Interviewer: The target is transcription elongation factor Spt5 from unclassified Candidatus Micrarchaeota, possibly a single domain of it: MFAVYRVTAGQERVVAEILAKKSRTQKLDVFAIAFIDKLNGYLLIEVSDMQIARELGANTNHIKELLRKEVSFDEIKHLLKPATGPAVKIDKGDVVDIVSGPFKNEKGRVLRVDEAKGEITVELIEIAIAVPVTISINNVKLVSKAGAESQT

The starting minibinder is: PSELEKFLEELSKILPSGDKLFVYLNPKALKKKRKDVKSIEEVIERFEKIFKKKGIPIYFTFFN

Modelled complex:
């Protein structure tokens, strides 16, 4: 099973090496230790049960806590995502800001979404351009949804 | 597949390109648990290829 330690950010490698040495000296069955460089302050360990994880982390510098439950991959995935909030899907009729390219800082209304290519076709709102523009979905920022937000 | 292989496979699906993954393996403990399973070297070789294709540097270190 995989347990998660919360550790001092930036000390993940040091703690991993301390725990590896401690597992040997205390003869604790630790199978693997892992960390991800962009997931600061967390260390993942594979042990046979949570009691071994508790003993391993006891009195170890830079360990702040052992998370009480095993962490699901959905939770790890959420922690790894950029802090732009939940994934907001851009749909036909939405208003977006263009954040790069020759149309930077222009607003466009989405006419079409090509999810397979990761592109959208927009009609620029403030500039009279003869044809709709196709740009990468990564080069826009949602301004408003066309969909009704129900408010009562 | 072993818990380690399942763990690495699932991480390969969720880690974005450019992240680095550091893995410390205890081969002695893993061999005791996985008496009749693929060697640790085969697991490392497989996942080094998978993560390389995804642009995710993975670093394996053994500890005893």
């Amino acid at each position: 099973m995989f347990a998660v330690y919360r550790v001092t950010a930036g000390q993940e490698r040091v703690v991993a090496e301390i725990l590896a040495k401690k597992s040997r000296t205390q003869k604790l069955d630790v199978f693997a230790i892992a960390f991800i460089d962009k997931l600061n302050g967390y260390l993942l360990i594979e042990v046979s049960d949570m009691q071994i994880a508790r003993e391993l982390g006891a009195n170890t510098n830079h360990i702040k806590e052992l998370l009480r439950k095993e962490v699901s991959f959905d939770e790890i995935k959420h922690l790894l995502k950029p802090a732009t909030g939940p994934a907001v899907k851009i749909d036909k009729g939405d208003v977006v800001d263009i954040v790069s390219g020759p149309f930077k800082n222009e607003k466009g209304r989405v006419l079409r979404v090509d999810e397979a290519k990761g592109e959208i076709t927009v009609e620029l709102i403030e500039i009279a351009i003869a044809v709709p523009v196709t740009i990468s979905i990564n080069n826009v920022k949602l301004v408003s949804k066309a969909g009704a937000e129900s408010q009562t | 597949p072993s818990e380690l292989e399942k763990f690495l496979e699932e991480l390969s699906k969720i880690l974005p390109s450019g992240d680095k993954l550091f893995v410390y393996l205890n081969p002695k403990a893993l061999k005791k648990k996985r008496k009749d399973v693929k060697s640790i070297e085969e697991v490392i070789e497989r996942f080094e290829k998978i993560f390389k294709k995804k642009g995710i540097p993975i670093y394996f270190t053994f500890f005893n």

Designer: Every structure and binding change discussed here is a computer prediction, not an observation.

Interviewer: Round one makes the binder substitutions E3P, F7M and I44V. Is this variant worse at binding than the starting design?

Designer: No, it is predicted to be better, and becomes the incumbent, the design to beat. In the first helix, E3 hydrogen-bonds to the target's M1 backbone but sits near its like-charged E46. P3 instead packs against target F2 and E46, plausibly relieving repulsion. M7 keeps F7's contacts with target F2, A34 and F73 but loses L44, while position 44 of the binder stays off the interface. No single substitution can take the credit.

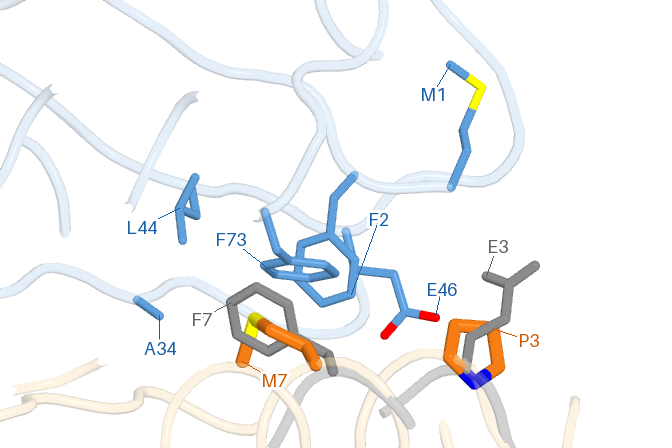
F7M and E3P near target F2, A34, E46 and F73, with old side chains gray, new ones orange and target residues blue. Throughout, dashed lines are the polar contacts of just the one model drawn; the text goes by what most predictions agree on, which may be fewer bonds.

Interviewer: Round two tries E10D, D19E and K20R. Which way does binding move?

Designer: Predicted binding barely moves, so the incumbent stays. D10 still rests on target F73. On the first strand, R20 gains a salt bridge to target D37, while E19 in the preceding loop trades its bridge to target K38 for hydrogen bonds to the backbone. These changes may offset each other.

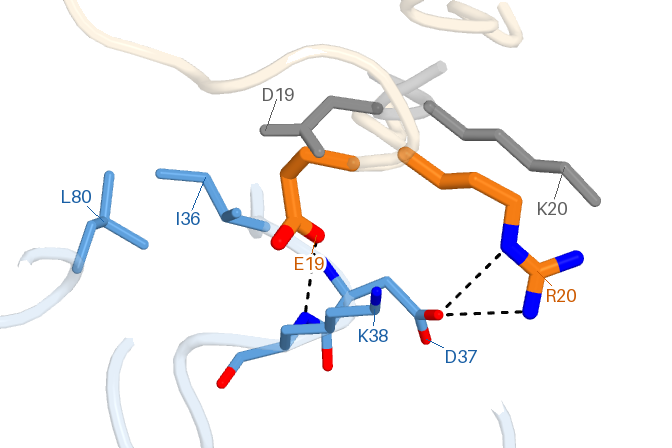
D19E and K20R beside target I36, D37 and K38.

Interviewer: How does round three, with L4F, K33E and F63Y, bind compared with the incumbent?

Designer: More weakly, in the prediction. Loop residue K33 forms a salt bridge with target E46, which a negatively charged glutamate cannot keep. On the second strand, Y63 hydrogen-bonds to the target's V30 backbone but loses F63's packing against I33. F4 adds a backbone hydrogen bond to target E46, apparently too little to compensate.

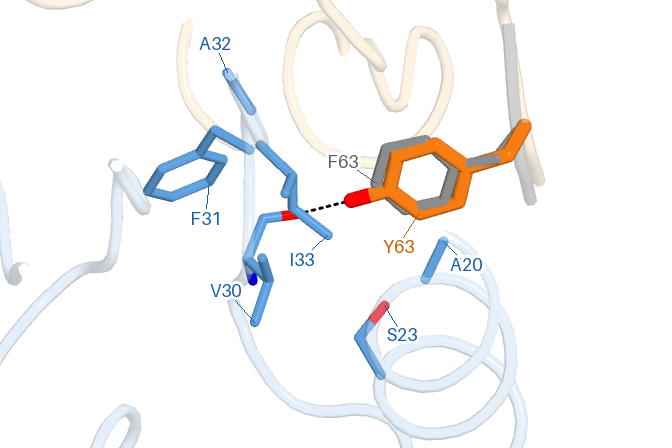
F63Y near target A20, V30 and I33.

Interviewer: Round four brings L25I and F51Y. Is it worse than the incumbent?

Designer: No, it is predicted to be equivalent, and neither substitution is kept. Position 25, on the first strand, only grazes target F31 with either side chain, and position 51 in the third helix has no lasting target contact.

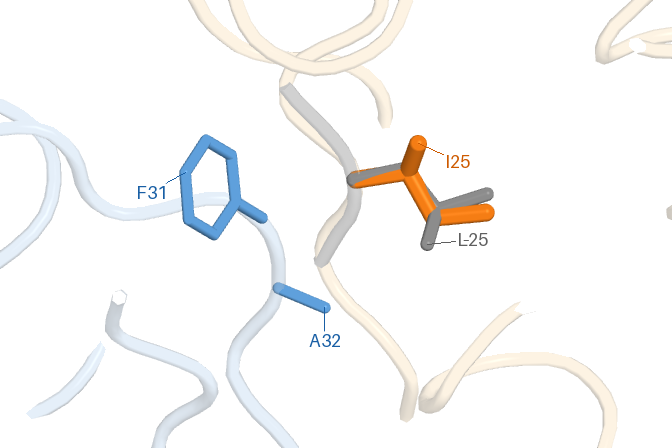
L25I beside target F31 and A32.

Interviewer: In round five, which direction do G18R, N26F and K33I take binding?

Designer: Downward, as modelled. On the first strand, F26 packs against more of the target, including A20 and I33, but loses N26's hydrogen bond to the target's V30 backbone. The binder's I33 gives up both target F31 and the E46 salt bridge, and R18 finds no steady partner. Binder I14 and L15 also leave target L80. The extra packing seems not to repay those losses.

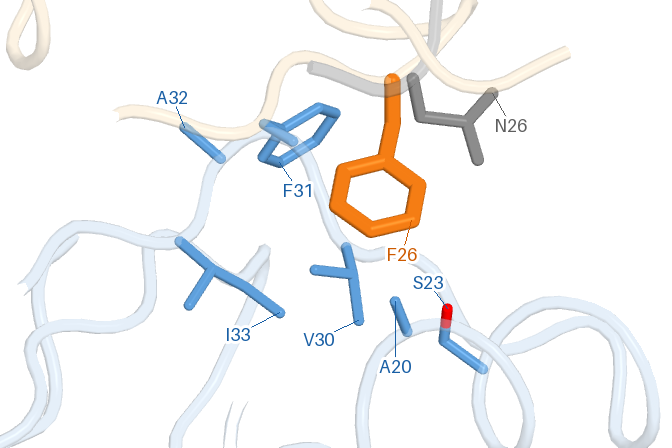
N26F among target A20, V30, F31, A32 and I33.

Interviewer: Round six combines L4F, L25M and K33E. How does it compare?

Designer: It is predicted to bind more weakly. F4 packs on target A32 and M25 merely brushes target F31, while E33 again loses the bridge to target E46. I suspect the charge reversal, but L4F accompanies it both times, so they cannot be separated.

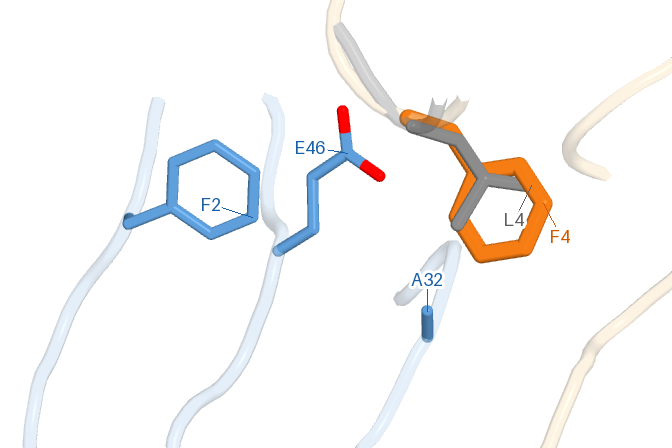
L4F near target F2, A32 and E46.

Interviewer: Is round seven, with M7F, F22V and K33V, worse than the incumbent?

Designer: Yes, it is predicted to be worse. F7 touches the same target residues as M7. On the first strand, V22 keeps its backbone pairing with target F35 but no longer reaches R13. V33 still packs on target F31, yet has no charge to offer E46. Either loss could contribute.

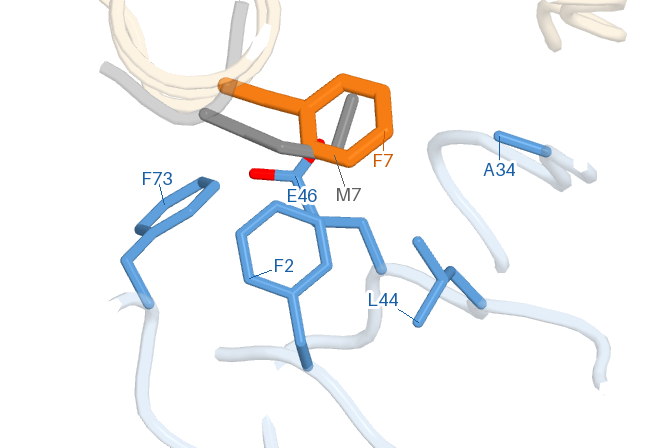
M7F against target F2, A34 and F73.

Interviewer: Round eight has I14M, K20I and F22A. Does binding shift?

Designer: There is no clear predicted shift, so the incumbent remains. At the first helix's end, M14 leaves target F73 and I76 and reaches K81. I20 and A22 preserve backbone pairing with target D37 and F35. A22 loses target R13, so that contact looks dispensable here, perhaps helped by new contacts from binder Y24 to target F35 and binder K33 to target D29.

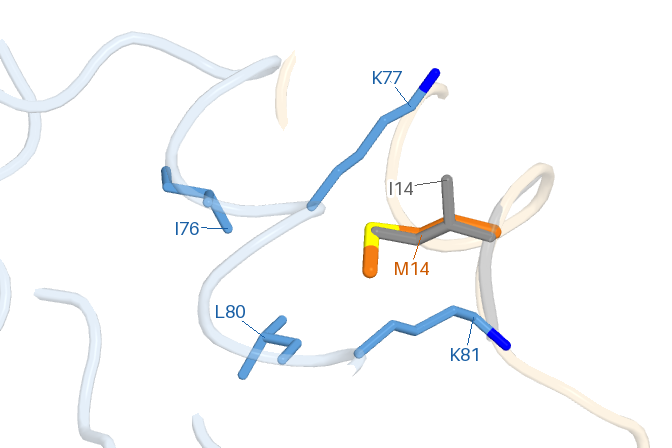
I14M near target I76, K77, L80 and K81, with the old binder laid onto the new pose.

Interviewer: Describe how round nine binds, with P1D, D19S and V43M.

Designer: Much like the incumbent in the prediction, so nothing carries forward. Positions 1 and 43 make no steady target contact. S19 loses the salt bridge to target K38, but also removes a negative charge near target D37. Binder K33 switches its salt bridge from target E46 to D29, keeping an acidic partner.

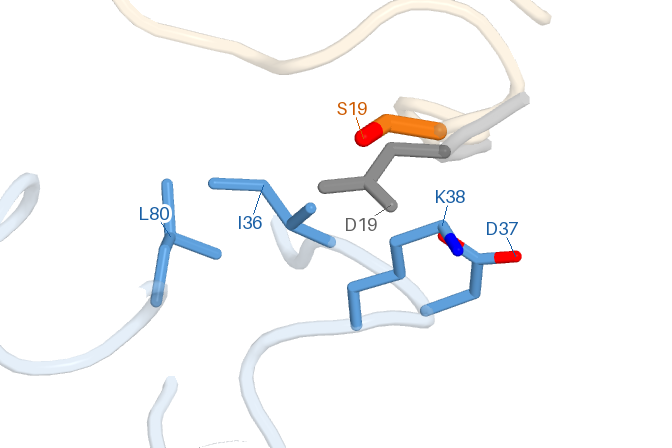
D19S beside target I36, D37 and K38.

Interviewer: Round ten pairs P1D with P57F. Is that worse?

Designer: No, it is predicted to be better, and becomes the incumbent. Neither position holds a target contact before or after. Elsewhere, binder L11 gains target I36, binder I14 loses target L80, and binder D19 exchanges its K38 salt bridge for a hydrogen bond to that target residue's backbone. The contacts do not explain the gain. Replacing proline might steady the second strand, since proline lacks a backbone hydrogen-bond donor, but that is conjecture.

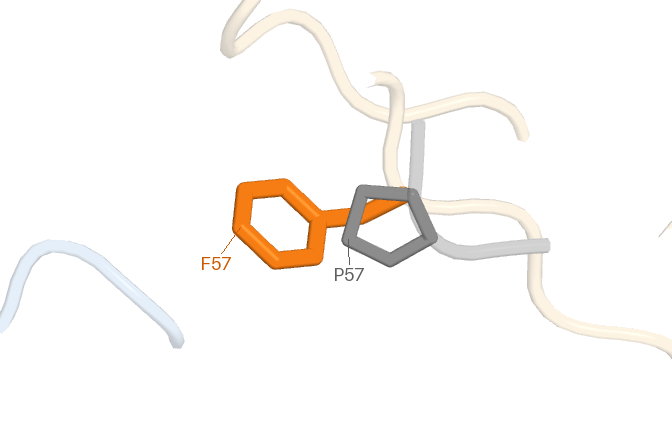
P57F, with no target residue close enough to be drawn.

Interviewer: Which way does binding go in round eleven, with D19S, F22M and L25F?

Designer: It deteriorates in the prediction. S19 loses its hydrogen bond to the target's K38 backbone, M22 keeps target F35 but loses R13, and F25 still only skims the surface. Binder L30 and F63 also slip off target F31 and I33, respectively, so the cost may be spread across the interface.

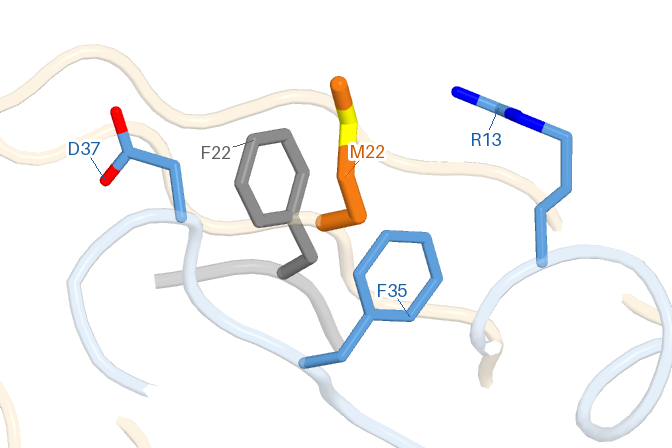
F22M near target R13, F35 and D37.

Interviewer: How does round twelve fare, with A29Q, L30S and F63V?

Designer: Its predicted binding is weaker. In the second helix, Q29 adds a hydrogen bond to the target's L28 backbone, but small, polar S30 largely abandons L30's packing on target F31. V63 keeps target A20 and gains R24 while losing I33, which binder Y24 also releases. Poorer hydrophobic coverage is a plausible cause.

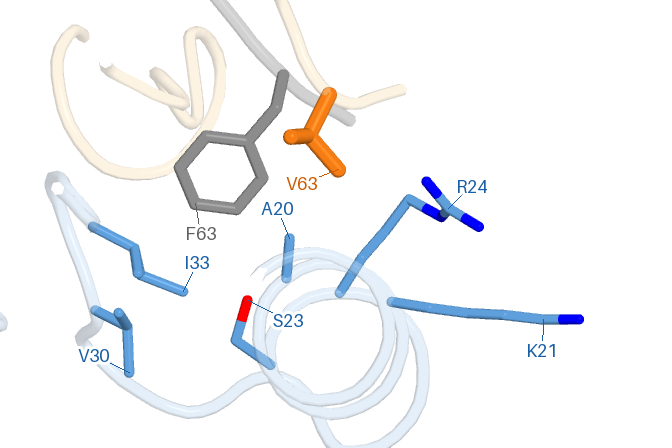
F63V near target A20, R24 and I33.

Interviewer: Round thirteen makes F22M and F63T. Is it worse than the incumbent?

Designer: Yes, the prediction is worse. M22 again loses target R13, and T63 touches target A20 without reaching I33. Tyrosine, valine and threonine at 63 all lose that I33 contact, which suggests phenylalanine fits particularly well, although none is tried alone.

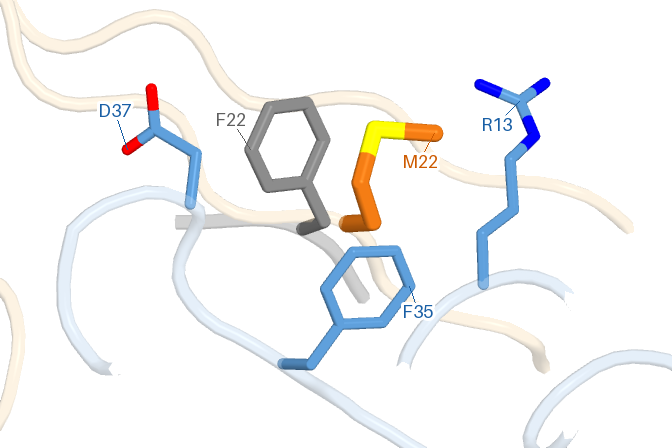
F22M beside target R13, F35 and D37.

Interviewer: What direction does round fourteen take, with L4V, K20W and K32I?

Designer: Sharply downward, in the prediction. V4 remains marginal, and I32 has no steady target contact. W20 keeps its backbone pairing with target D37 and reaches S100, while binder L11 loses target I36. Tryptophan's bulk may be awkward where arginine and isoleucine are tolerated, but the contacts do not account for so large a drop.

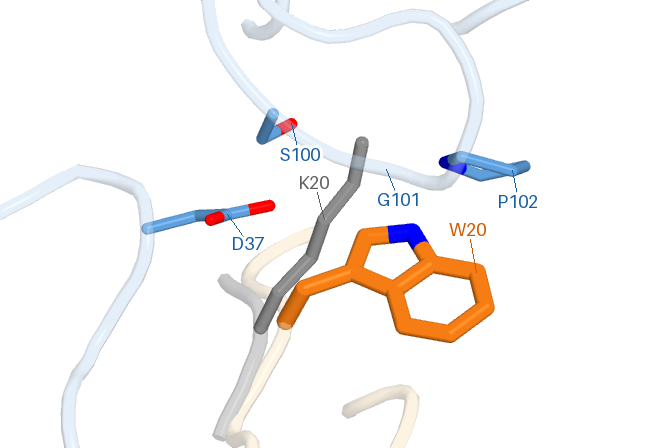
K20W near target D37, S100, G101 and P102, with the old binder laid onto the new pose.

Interviewer: Round fifteen uses I14M, N26V and A29W. How does it bind?

Designer: More weakly than the incumbent, as computed. M14 loses target I76, and bulky W29 moves from target F31 to R24 and K27. V26 keeps its backbone pairing with target F31 but lacks a polar side chain for the V30 backbone. Since I14M appears in a neutral round, I lean toward the other substitutions as the cause.

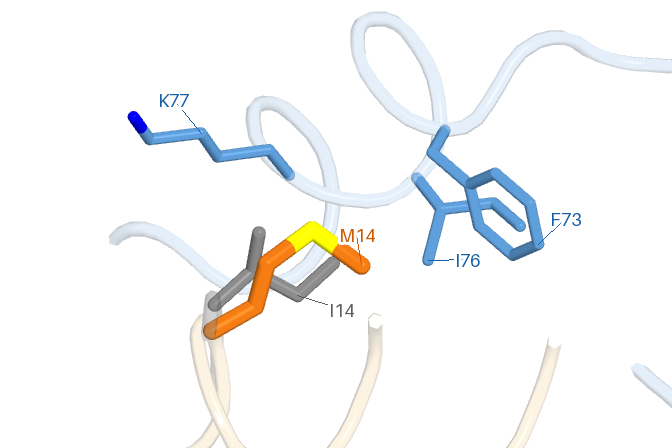
I14M near target F73, I76 and K77.

Interviewer: Is round sixteen, with D19S, P27V and K33R, worse?

Designer: No, it is predicted to be better, and all three enter the incumbent. R33 preserves packing on target F31 and the E46 salt bridge. S19 makes only light contact but removes the like charge near target D37, and V27 has no steady partner. Binder K20 gains a hydrogen bond to target D37, and binder L21 packs on target I36. D19S also appears in neutral and weaker variants, so the credit belongs to the combination.

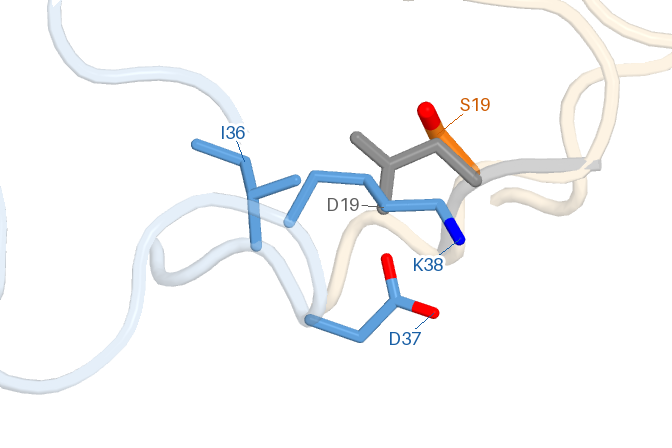
D19S near target I36, D37 and K38, with the old binder laid onto the new pose.

Interviewer: Round seventeen introduces Y59K and N64P. Which way does binding move?

Designer: Downward, by prediction. Terminal P64 packs on target R24, which N64 only grazes, and position 59 has no steady target contact either way. The contacts leave this unexplained; Y59 may support the binder's own fold from the second strand.

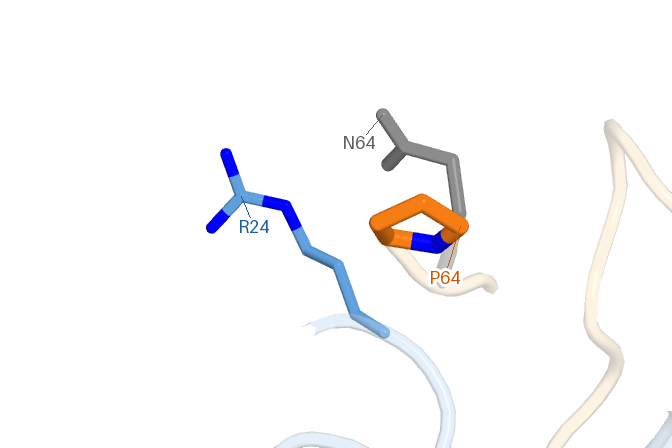
N64P beside target R24.

Interviewer: How does round eighteen bind, with S19P, N26F and Y59L?

Designer: Far more weakly in the prediction, and in a different pose. F26 loses all of N26's contacts, P19 lands on target F31, and L59 pairs with the target's I33 backbone, formerly the partner of binder Y24. The original strand pairing appears disrupted, though no one substitution can be blamed.

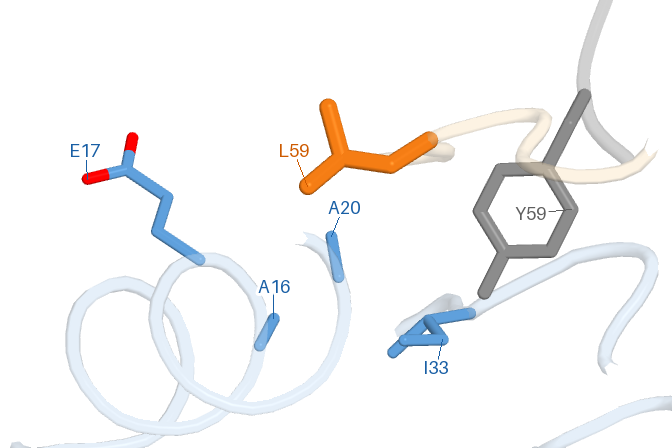
Y59L near target A16, E17, A20 and I33, with the old binder laid onto the new pose.

Interviewer: Which design is best overall?

Designer: The round sixteen design, carrying P1D, E3P, F7M, D19S, P27V, K33R, I44V and P57F. It is predicted to bind far better than the start, with a confidently modelled interface. Its sequence is: DSPLEKMLEELSKILPSGSKLFVYLNVKALKKRRKDVKSIEEVVERFEKIFKKKGIFIYFTFFN

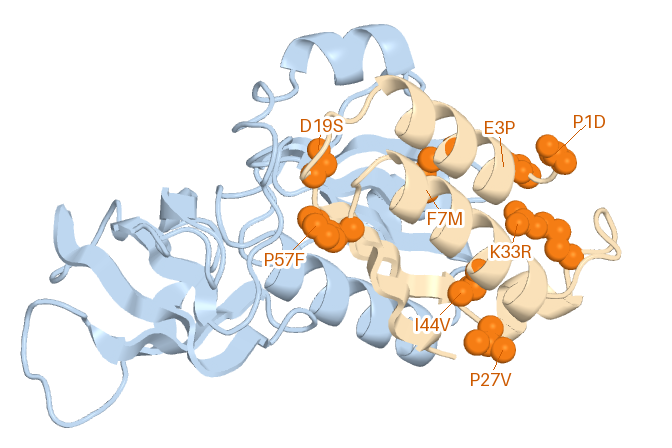
The whole final complex, with the target pale blue, the binder pale orange and side chains that differ from the start as orange spheres.

Interviewer: What does this target want from a binder?

Designer: The predictions favor a strand whose backbone at binder positions 20, 22, 24 and 26 pairs with target D37, F35, I33 and F31. Position 20 accepts several side chains, and phenylalanine is the best-supported choice at 22, though alanine passes in one combination. Y24 hydrogen-bonds to target E17, and polar N26 to the target's V30 backbone.

Around that strand, they favor hydrophobic coverage: binder P3 and M7 on target F2; binder M7, L11, I14 and L15 across target F73, I36 and L80; binder A29 and L30 on target F31; and binder F63 on target A20 and I33. Position 33 is best kept positive, within reach of target E46, while uncharged residues at 3 and 19 appear to suit the acidic neighbors E46 and D37.

They argue against acidic or aliphatic residues at 33, hydrophobic replacements for N26, replacing F63 or Y59, and possibly tryptophan at 20 or 29. Since every round changes several residues together, these preferences remain inferences.